The target was a toxin from Gammaproteobacteria, and the binder was a nanobody of 116 residues.

Toxin sequence: MSEYRLSEAAEQDLRDMYEFGFREFGELQADQFYNKLFDRIELMIDSPMLGKAADEIYPGLRRFEFTPYVVFYQIKDYGIYVLRLLRQSQIVKARHFETSLESDS

Starting nanobody: EVQLVESGGGQVETGGSLRLSCQASGSTSSIYFMAWFRQRPGKEREFVATIAWRTGDATYGSSVKGRFTISRDNAKSTVYLQMNSLKPEDTAVYYCYAGLKRGQSWGQGTQVTVSS

The site lay mainly on the toxin's helices, from Glu8 to Phe22 and from Glu27 to Phe38, with a strand contributing Glu3, Tyr4 and Leu6. All structures and outcomes here were computed, so each verdict reflects a prediction and not an experiment.

Residues are numbered sequentially along each chain, not by an antibody scheme. Mutated residues belong to the nanobody, and the partners they touch belong to the toxin. Each step was compared with the baseline, the best design up to that point.

## Step 1: Positions 55, 101 and 104

The first step put proline in place of Thr55, glutamate in place of Lys101 and proline in place of Gln104. Thr55 in CDR2 had rested on Glu8. In CDR3, Lys101 had paired with Glu3 and hydrogen-bonded to Tyr4, while Gln104 had touched Asp31, Tyr34 and Asn35.

The mutations were predicted to stabilize the complex and became the baseline. Pro55 stayed on Glu8, Glu101 on Tyr4 and Pro104 on Tyr34. Although polar contacts were lost, the nanobody's Thr50 and Asp57 gained hydrogen bonds to Arg15 and Gln12, respectively. Proline may also have stiffened the loops.

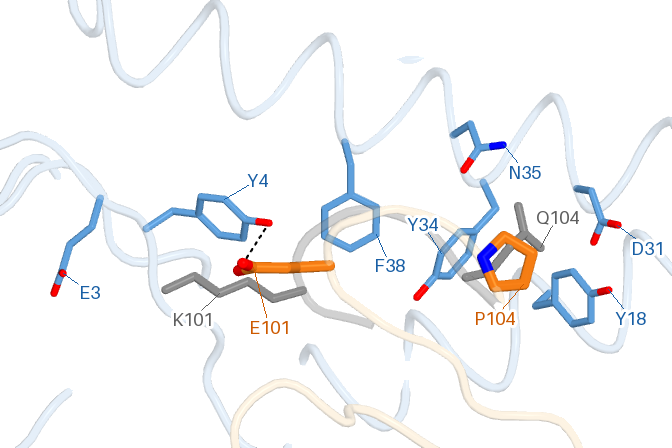
Pro104 and Glu101 near toxin Tyr4, Asp31 and Tyr34, with old side chains gray, new ones orange and toxin residues blue. These views use one predicted model apiece and draw its polar contacts as dashes; the discussion ignores those that don't recur across predictions.

## Step 2: Positions 32, 55 and 101

Next came leucine in place of Tyr32, arginine in place of Pro55 and tryptophan in place of Glu101. Tyr32 in CDR1 had lain against Leu6, Glu11, Leu14 and Phe38, with Pro55 on Glu8 and Glu101 on Tyr4.

The calculation strongly disfavored this variant and could not place it reliably. Leucine may have filled the aromatic ring's largely hydrophobic niche poorly.

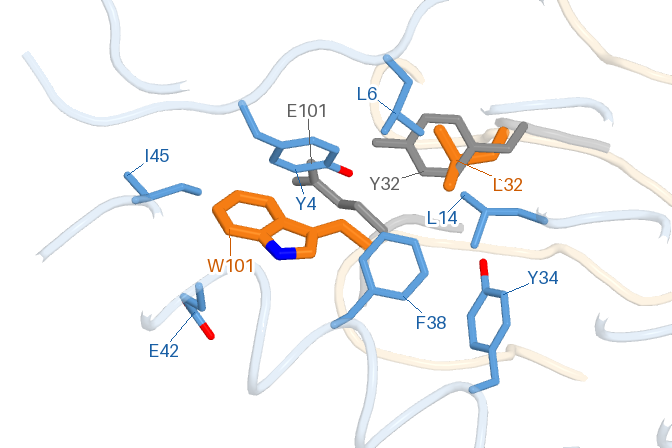
Leu32 and Trp101 with toxin Tyr4, Leu6, Leu14 and Phe38.

## Step 3: Positions 57, 100 and 101

This step placed serine at Asp57, alanine at Leu100 and lysine at Glu101. Asp57 had bonded to Gln12 and formed a salt bridge with Arg15. Leu100 had bound Tyr34 through its backbone, and Glu101 had touched Tyr4.

Predicted affinity was higher, and all three were kept. Ser57 hydrogen-bonded to both Gln12 and Arg15, Ala100 preserved the backbone bond, and Lys101 regained one to Tyr4. Lysine probably suited the acidic neighborhood of Glu3, so the earlier glutamate may simply have been carried by its companions.

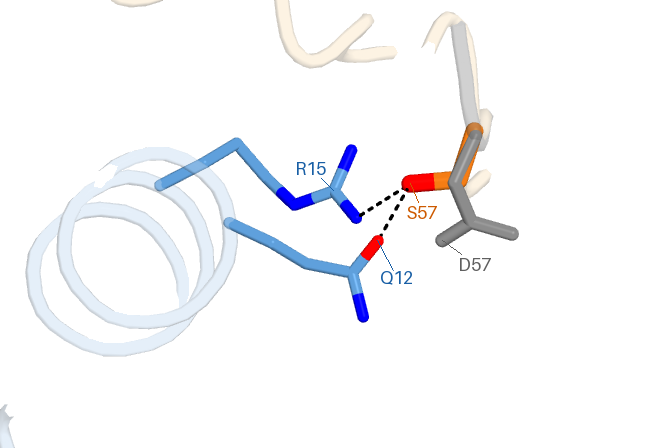
Serine in place of Asp57, beside toxin Gln12 and Arg15.

## Step 4: Positions 52, 55 and 99

The mutations were leucine in place of Ala52, aspartate in place of Pro55 and leucine in place of Gly99. The old residues had touched Gln12, Glu8 and, faintly, Tyr34, respectively.

A predicted gain made this the baseline. Leu52 reached Arg15 as well as Gln12, and Leu99 settled against Leu14 and Tyr34, both of which the nanobody's Phe33 relinquished. Asp55 only grazed Gln12, so the leucines, covering nonpolar surface, were the likelier contributors.

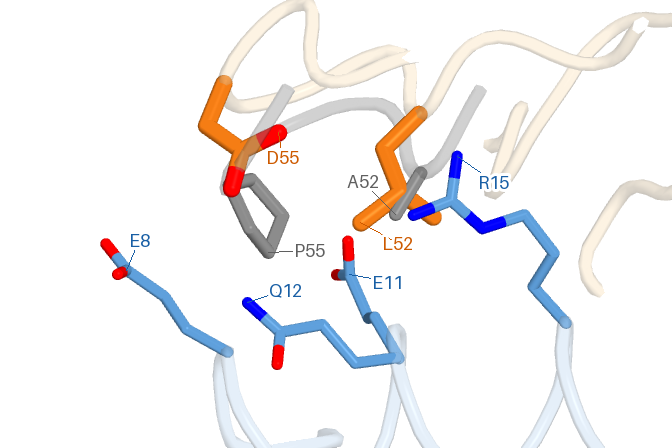
Leu52 and Asp55 near toxin Glu8, Gln12 and Arg15.

## Step 5: Positions 32, 33 and 51

Glutamine was tried in place of Tyr32, tryptophan in place of Phe33 and asparagine in place of Ile51. Tyr32 had bonded to Tyr4 and covered Leu6, Glu11 and Leu14. Phe33 had lain on Arg15 and Tyr18, and Ile51 had brushed Arg15.

The predicted loss was large, and no dependable pose emerged. Removing one ring while enlarging its neighbor may have spoiled the fit of CDR1.

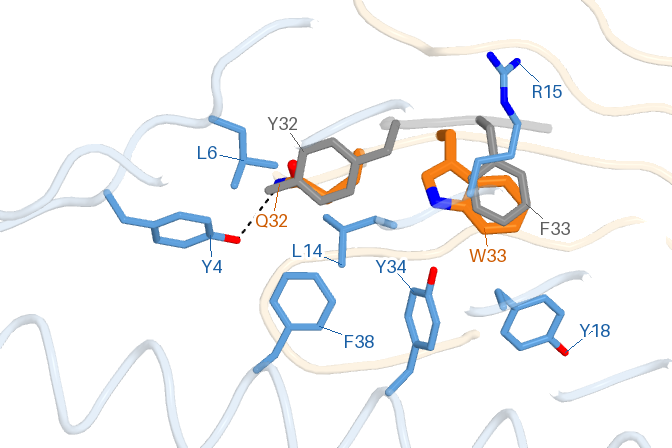
Gln32 and Trp33 with toxin Leu6, Leu14, Arg15 and Tyr18.

## Step 6: Positions 32 and 104

This pair put threonine in place of Tyr32, which had spanned Tyr4, Leu6, Glu11 and Leu14, and tyrosine in place of Pro104, which by now rested on Asp31.

The pair was predicted to be harmful. Tyr104 still met Asp31, but Thr32 retained only Glu11, apparently being too short to cover the toxin's leucines.

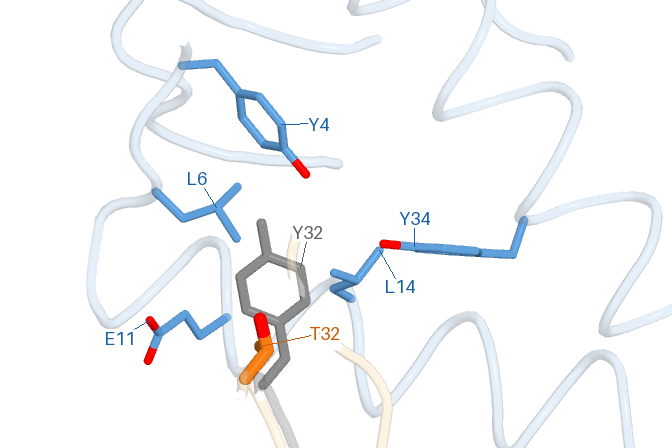
Threonine in place of Tyr32, near toxin Tyr4, Leu6, Glu11 and Leu14.

## Step 7: Positions 32, 33 and 99

Here phenylalanine stood in place of Tyr32, leucine in place of Phe33 and tyrosine in place of Leu99. The originals had together covered Leu6, Leu14, Arg15, Tyr18 and Tyr34.

The mutations were predicted to destabilize the complex severely, leaving its arrangement uncertain. All three side chains remained largely hydrophobic, which suggested that shape mattered too.

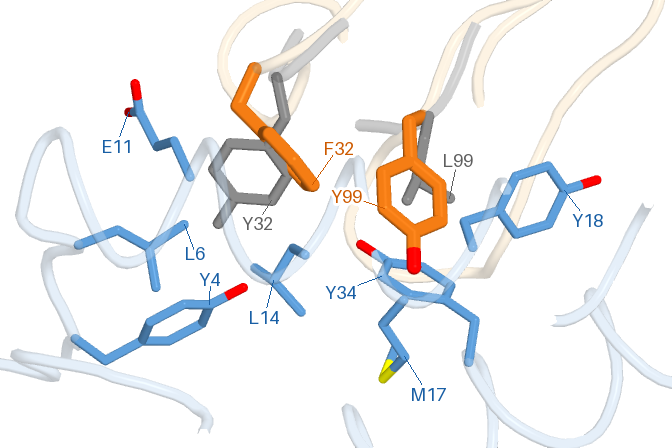
Phe32 and Tyr99 among toxin Leu6, Leu14, Tyr18 and Tyr34.

## Step 8: Positions 54, 59 and 101

The step introduced lysine in place of Arg54, aspartate in place of Thr59 and arginine in place of Lys101. Arg54 had bridged Glu8 and Glu11 and bonded to the Leu6 backbone. Thr59 had hydrogen-bonded to Glu19, and Lys101 to Tyr4 and Tyr34.

Predicted affinity was much lower. Arg101 preserved its predecessor's contacts, but Lys54 held only Glu11, and Asp59 put a negative charge beside Glu19. Repulsion and the loss of arginine's branched bonding group were both plausible causes.

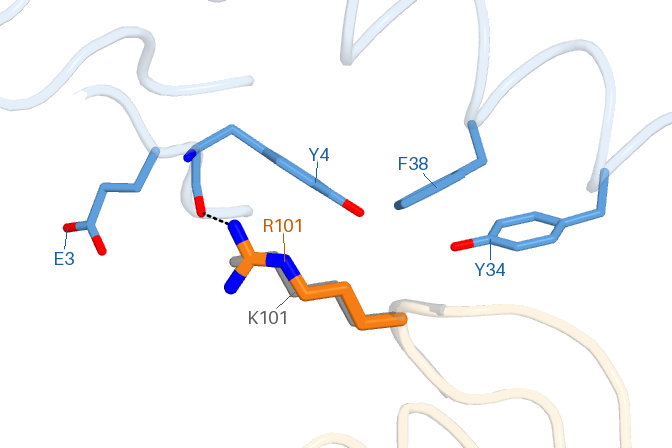
Arginine in place of Lys101, near toxin Glu3, Tyr4 and Tyr34.

## Step 9: Positions 55, 58 and 102

Threonine went in place of Asp55, proline in place of Ala58 and lysine in place of Arg102. These had only skimmed Gln12, Arg15 and Phe38, respectively.

The result was a large predicted loss. Thr55 and Pro58 remained marginal, and Lys102 had no lasting partner. The contacts did not explain the loss, though proline might have strained CDR2.

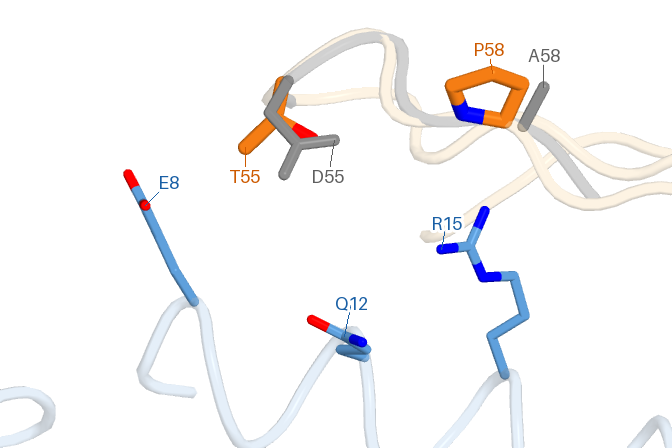
Thr55 and Pro58 near toxin Glu8, Gln12 and Arg15.

## Step 10: Positions 32, 97 and 103

This variant carried histidine in place of Tyr32, glycine in place of Tyr97 and glutamate in place of Gly103. Tyr32 had occupied its niche by Leu6 and Leu14, Tyr97 had packed on Tyr18 and bonded to Asp31, and Gly103 had brushed Tyr34 and Asn35.

The calculation disfavored it. His32 kept the niche and bonded to Tyr4 and Glu11, while Glu103 hardly engaged. Gly97 lost both of tyrosine's partners, a likely cost.

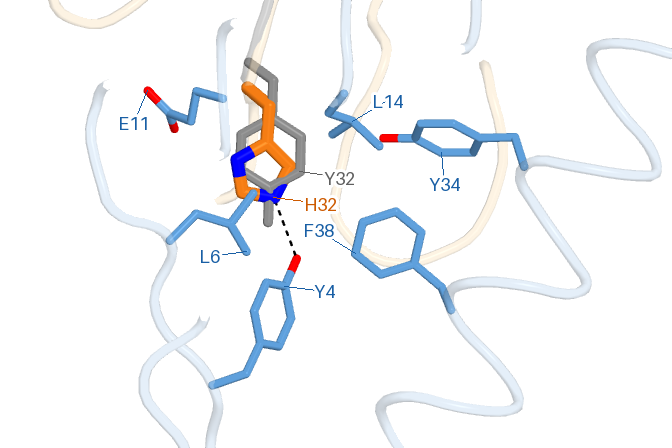
Histidine in place of Tyr32, with toxin Tyr4, Leu6, Glu11 and Leu14.

## Step 11: Positions 50, 58 and 99

Arginine was put in place of Thr50, glutamate in place of Ala58 and isoleucine in place of Leu99. Thr50 had hydrogen-bonded to both Arg15 and Glu19, Ala58 had grazed Arg15, and Leu99 had met Leu14 and Tyr34.

The set was predicted to be very harmful, and no convincing complex formed in the model. A long, positive side chain may have crowded and repelled Arg15 where a small hydroxyl had fitted.

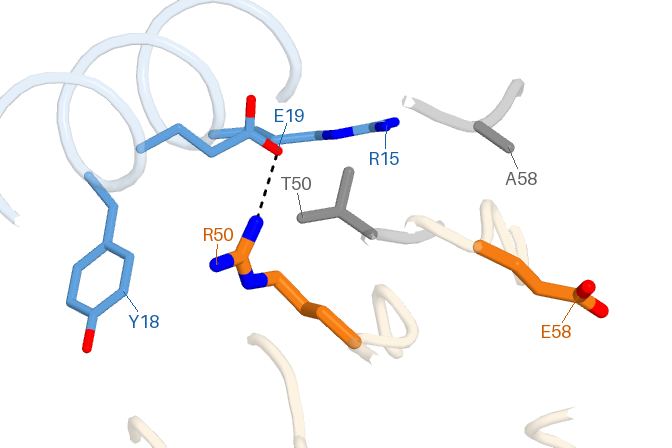
Arg50 and Glu58 with toxin Arg15, Tyr18 and Glu19.

## Step 12: Positions 50, 51 and 52

CDR2 received tyrosine in place of Thr50, tryptophan in place of Ile51 and tyrosine in place of Leu52. All had bordered Arg15, with Thr50 also binding Glu19 and Leu52 touching Gln12.

Predicted affinity fell sharply, and the binding mode was unresolved. Three consecutive aromatic residues were probably too bulky against this helix.

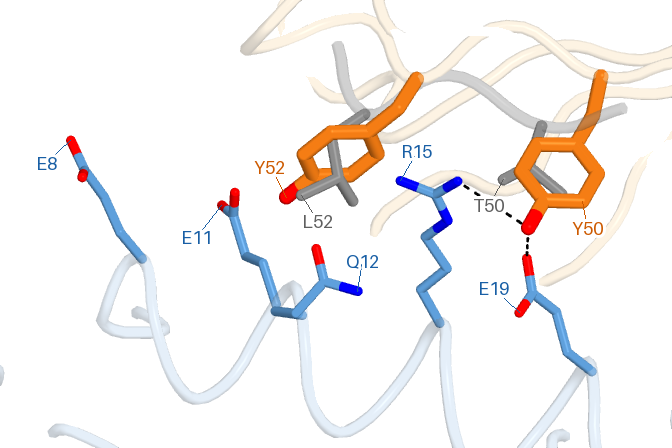
Tyr50 and Tyr52 with toxin Gln12, Arg15 and Glu19.

## Step 13: Positions 32, 57 and 104

The mutations were phenylalanine in place of Tyr32, methionine in place of Ser57 and leucine in place of Pro104. The hydroxyls of Tyr32 and Ser57 had been available to their hydrogen-bond partners, Tyr4 and Arg15, and Pro104 had touched Asp31.

A predicted loss followed. Phe32 packed much as before without the hydrogen bond, Met57 bound Arg15 only through its backbone, and Leu104 stayed on Asp31. The nanobody's Tyr97 also released Asp31, so the loss of polar contacts may have been responsible.

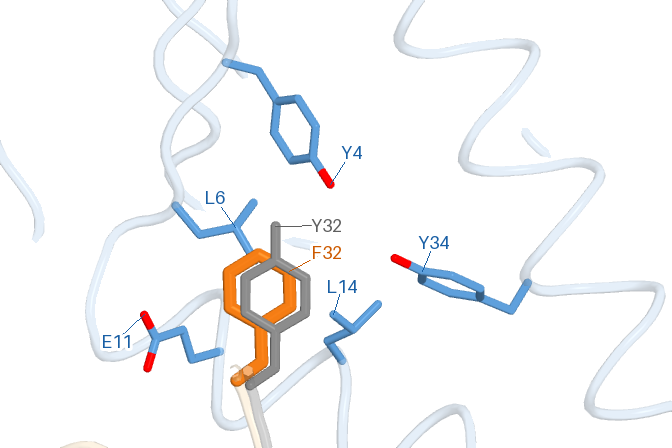
Phenylalanine in place of Tyr32, with toxin Tyr4, Leu6 and Leu14.

## Step 14: Positions 33, 52 and 54

This step set tyrosine in place of Phe33, isoleucine in place of Leu52 and asparagine in place of Arg54. Phe33 and Leu52 had flanked Arg15, and Arg54 had held Leu6, Glu8 and Glu11.

The variant was heavily disfavored by the calculation, with no trustworthy pose. Short, neutral asparagine could not form arginine's salt bridges, although the subtler mutations may also have contributed.

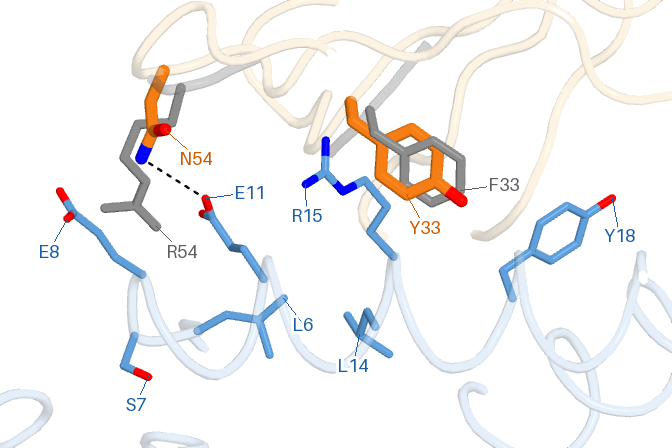
Asn54 and Tyr33 with toxin Glu8, Glu11, Arg15 and Tyr18.

## Step 15: Positions 53 and 55

Arginine was introduced in place of Trp53, which had no consistent partner, and asparagine in place of Asp55, which had skimmed Gln12.

The pair was predicted to be helpful and became the baseline. Arg53 likewise found no partner, and Asn55 only brushed Glu8. Direct contacts did not account for the gain, but a more positive loop may have complemented Glu8 and Glu11.

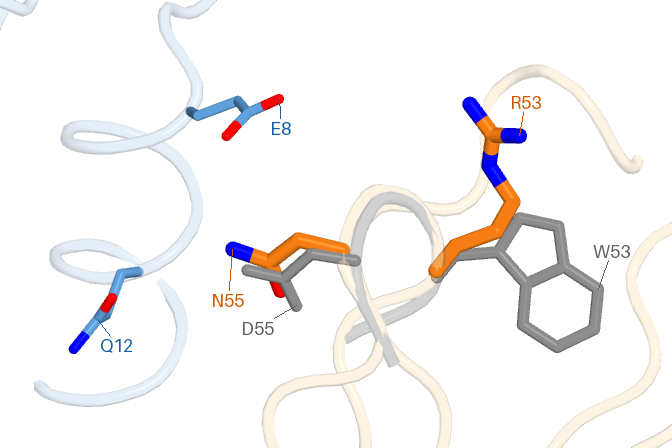
Asn55 and Arg53 near toxin Glu8 and Gln12.

## Step 16: Positions 52 and 99

Valine was tried in place of Leu52, which had touched Gln12 and Arg15, and tyrosine in place of Leu99, which had touched Leu14 and Tyr34.

These were predicted to destabilize the complex greatly. Val52 kept both partners, whereas Tyr99 exchanged Leu14 for Phe38. The nanobody's Thr50 lost Glu19 and its Tyr97 lost Asp31, suggesting that the larger ring had shifted the interface.

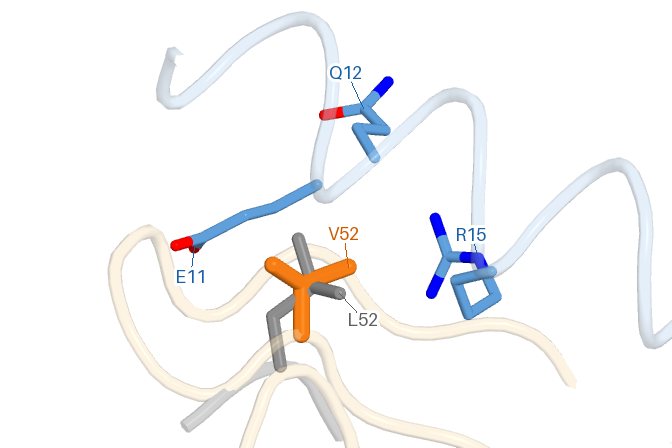
Valine in place of Leu52, beside toxin Gln12 and Arg15.

## Step 17: Positions 32, 33 and 104

The variant had valine in place of Tyr32, glutamine in place of Phe33 and glutamate in place of Pro104. Tyr32 had covered Leu6, Glu11 and Leu14, Phe33 had covered Arg15 and Tyr18, and Pro104 had met Asp31.

Predicted affinity was far lower, and the nanobody could not be positioned with confidence. Losing both CDR1 rings probably removed important packing, and Glu104 may have repelled Asp31.

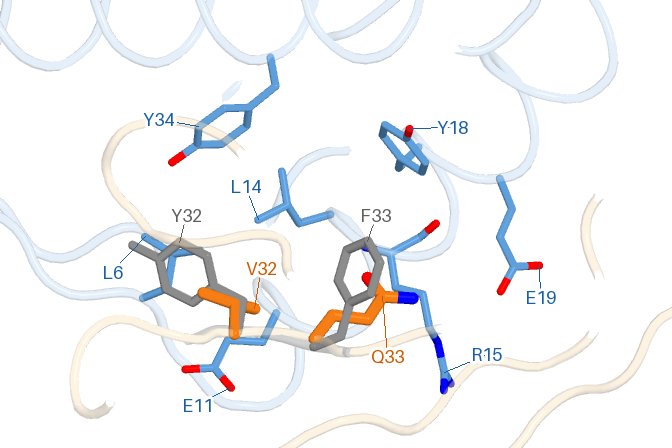
Val32 and Gln33, laid onto the baseline pose, with toxin Leu6, Leu14, Arg15 and Tyr18.

## Step 18: Positions 32, 99 and 104

Glutamine went in place of Tyr32, proline in place of Leu99 and arginine in place of Pro104. Tyr32 and Leu99 had shared Leu14, and Pro104 had rested on Asp31.

The predicted loss was severe. Arg104 formed a salt bridge with Asp31 and Gln32 bonded to Tyr34, but neither Gln32 nor Pro99 reached Leu14, and the nanobody's Thr50 lost Glu19. The new polar contacts apparently could not compensate.

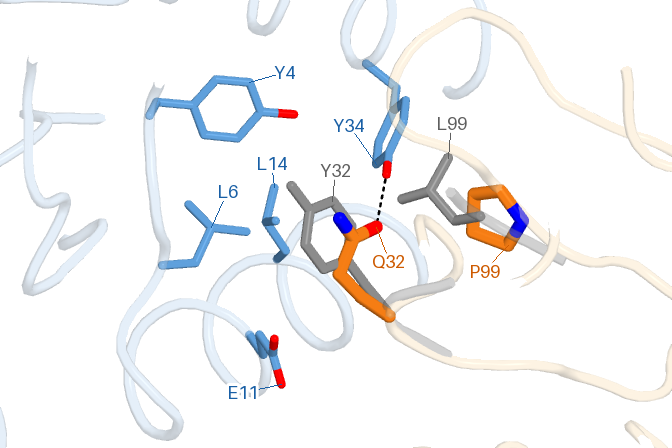
Gln32 and Pro99 with toxin Leu6, Leu14 and Tyr34.

## The final design

The best design came from step 15 and was strongly favored over the start, with a confidently predicted interface. It carried Leu52, Arg53, Asn55, Ser57, Leu99, Ala100 and Pro104, with Lys101 restored.

Final nanobody: EVQLVESGGGQVETGGSLRLSCQASGSTSSIYFMAWFRQRPGKEREFVATILRRNGSATYGSSVKGRFTISRDNAKSTVYLQMNSLKPEDTAVYYCYALAKRGPSWGQGTQVTVSS

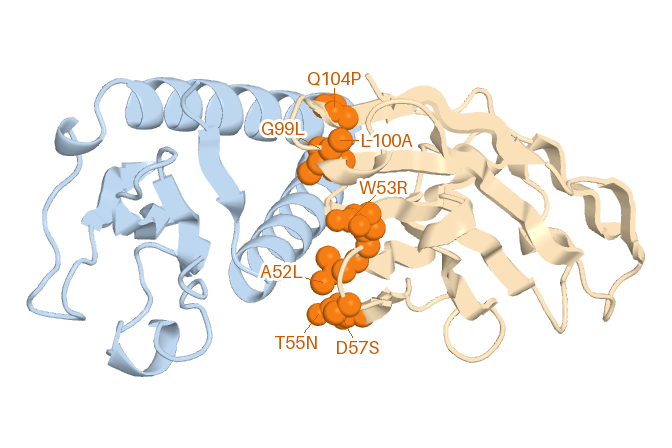
The final complex, with the toxin pale blue, the nanobody pale orange and side chains differing from the start as orange spheres.

## What the toxin wanted from a binder

Because mutations were always tested together, these preferences were inferences. The predictions favored well-fitted nonpolar cover for the toxin's Leu6, Leu14, Tyr18 and Tyr34, supplied by the nanobody's Tyr32, Phe33, Tyr97 and Leu99. Every variant that replaced one of these lost ground. At the edge, framework residues Phe37, Arg45 and Phe47 covered the toxin's Phe22.

Around this core, the predictions favored arginine at nanobody position 54 for the toxin's Glu8 and Glu11, small hydroxyl residues at 50, 57 and 59 for its Arg15 and Glu19, and leucine at 52 against its Gln12 and Arg15. The nanobody's Ala100 and Lys101 supplied backbone bonds to the toxin's Tyr34, and Lys101 also held its Tyr4.

The calculation disfavored bulky residues at nanobody positions 50 to 52, negative charge beside the toxin's Glu19, and new polar contacts made at the cost of uncovering its Leu14.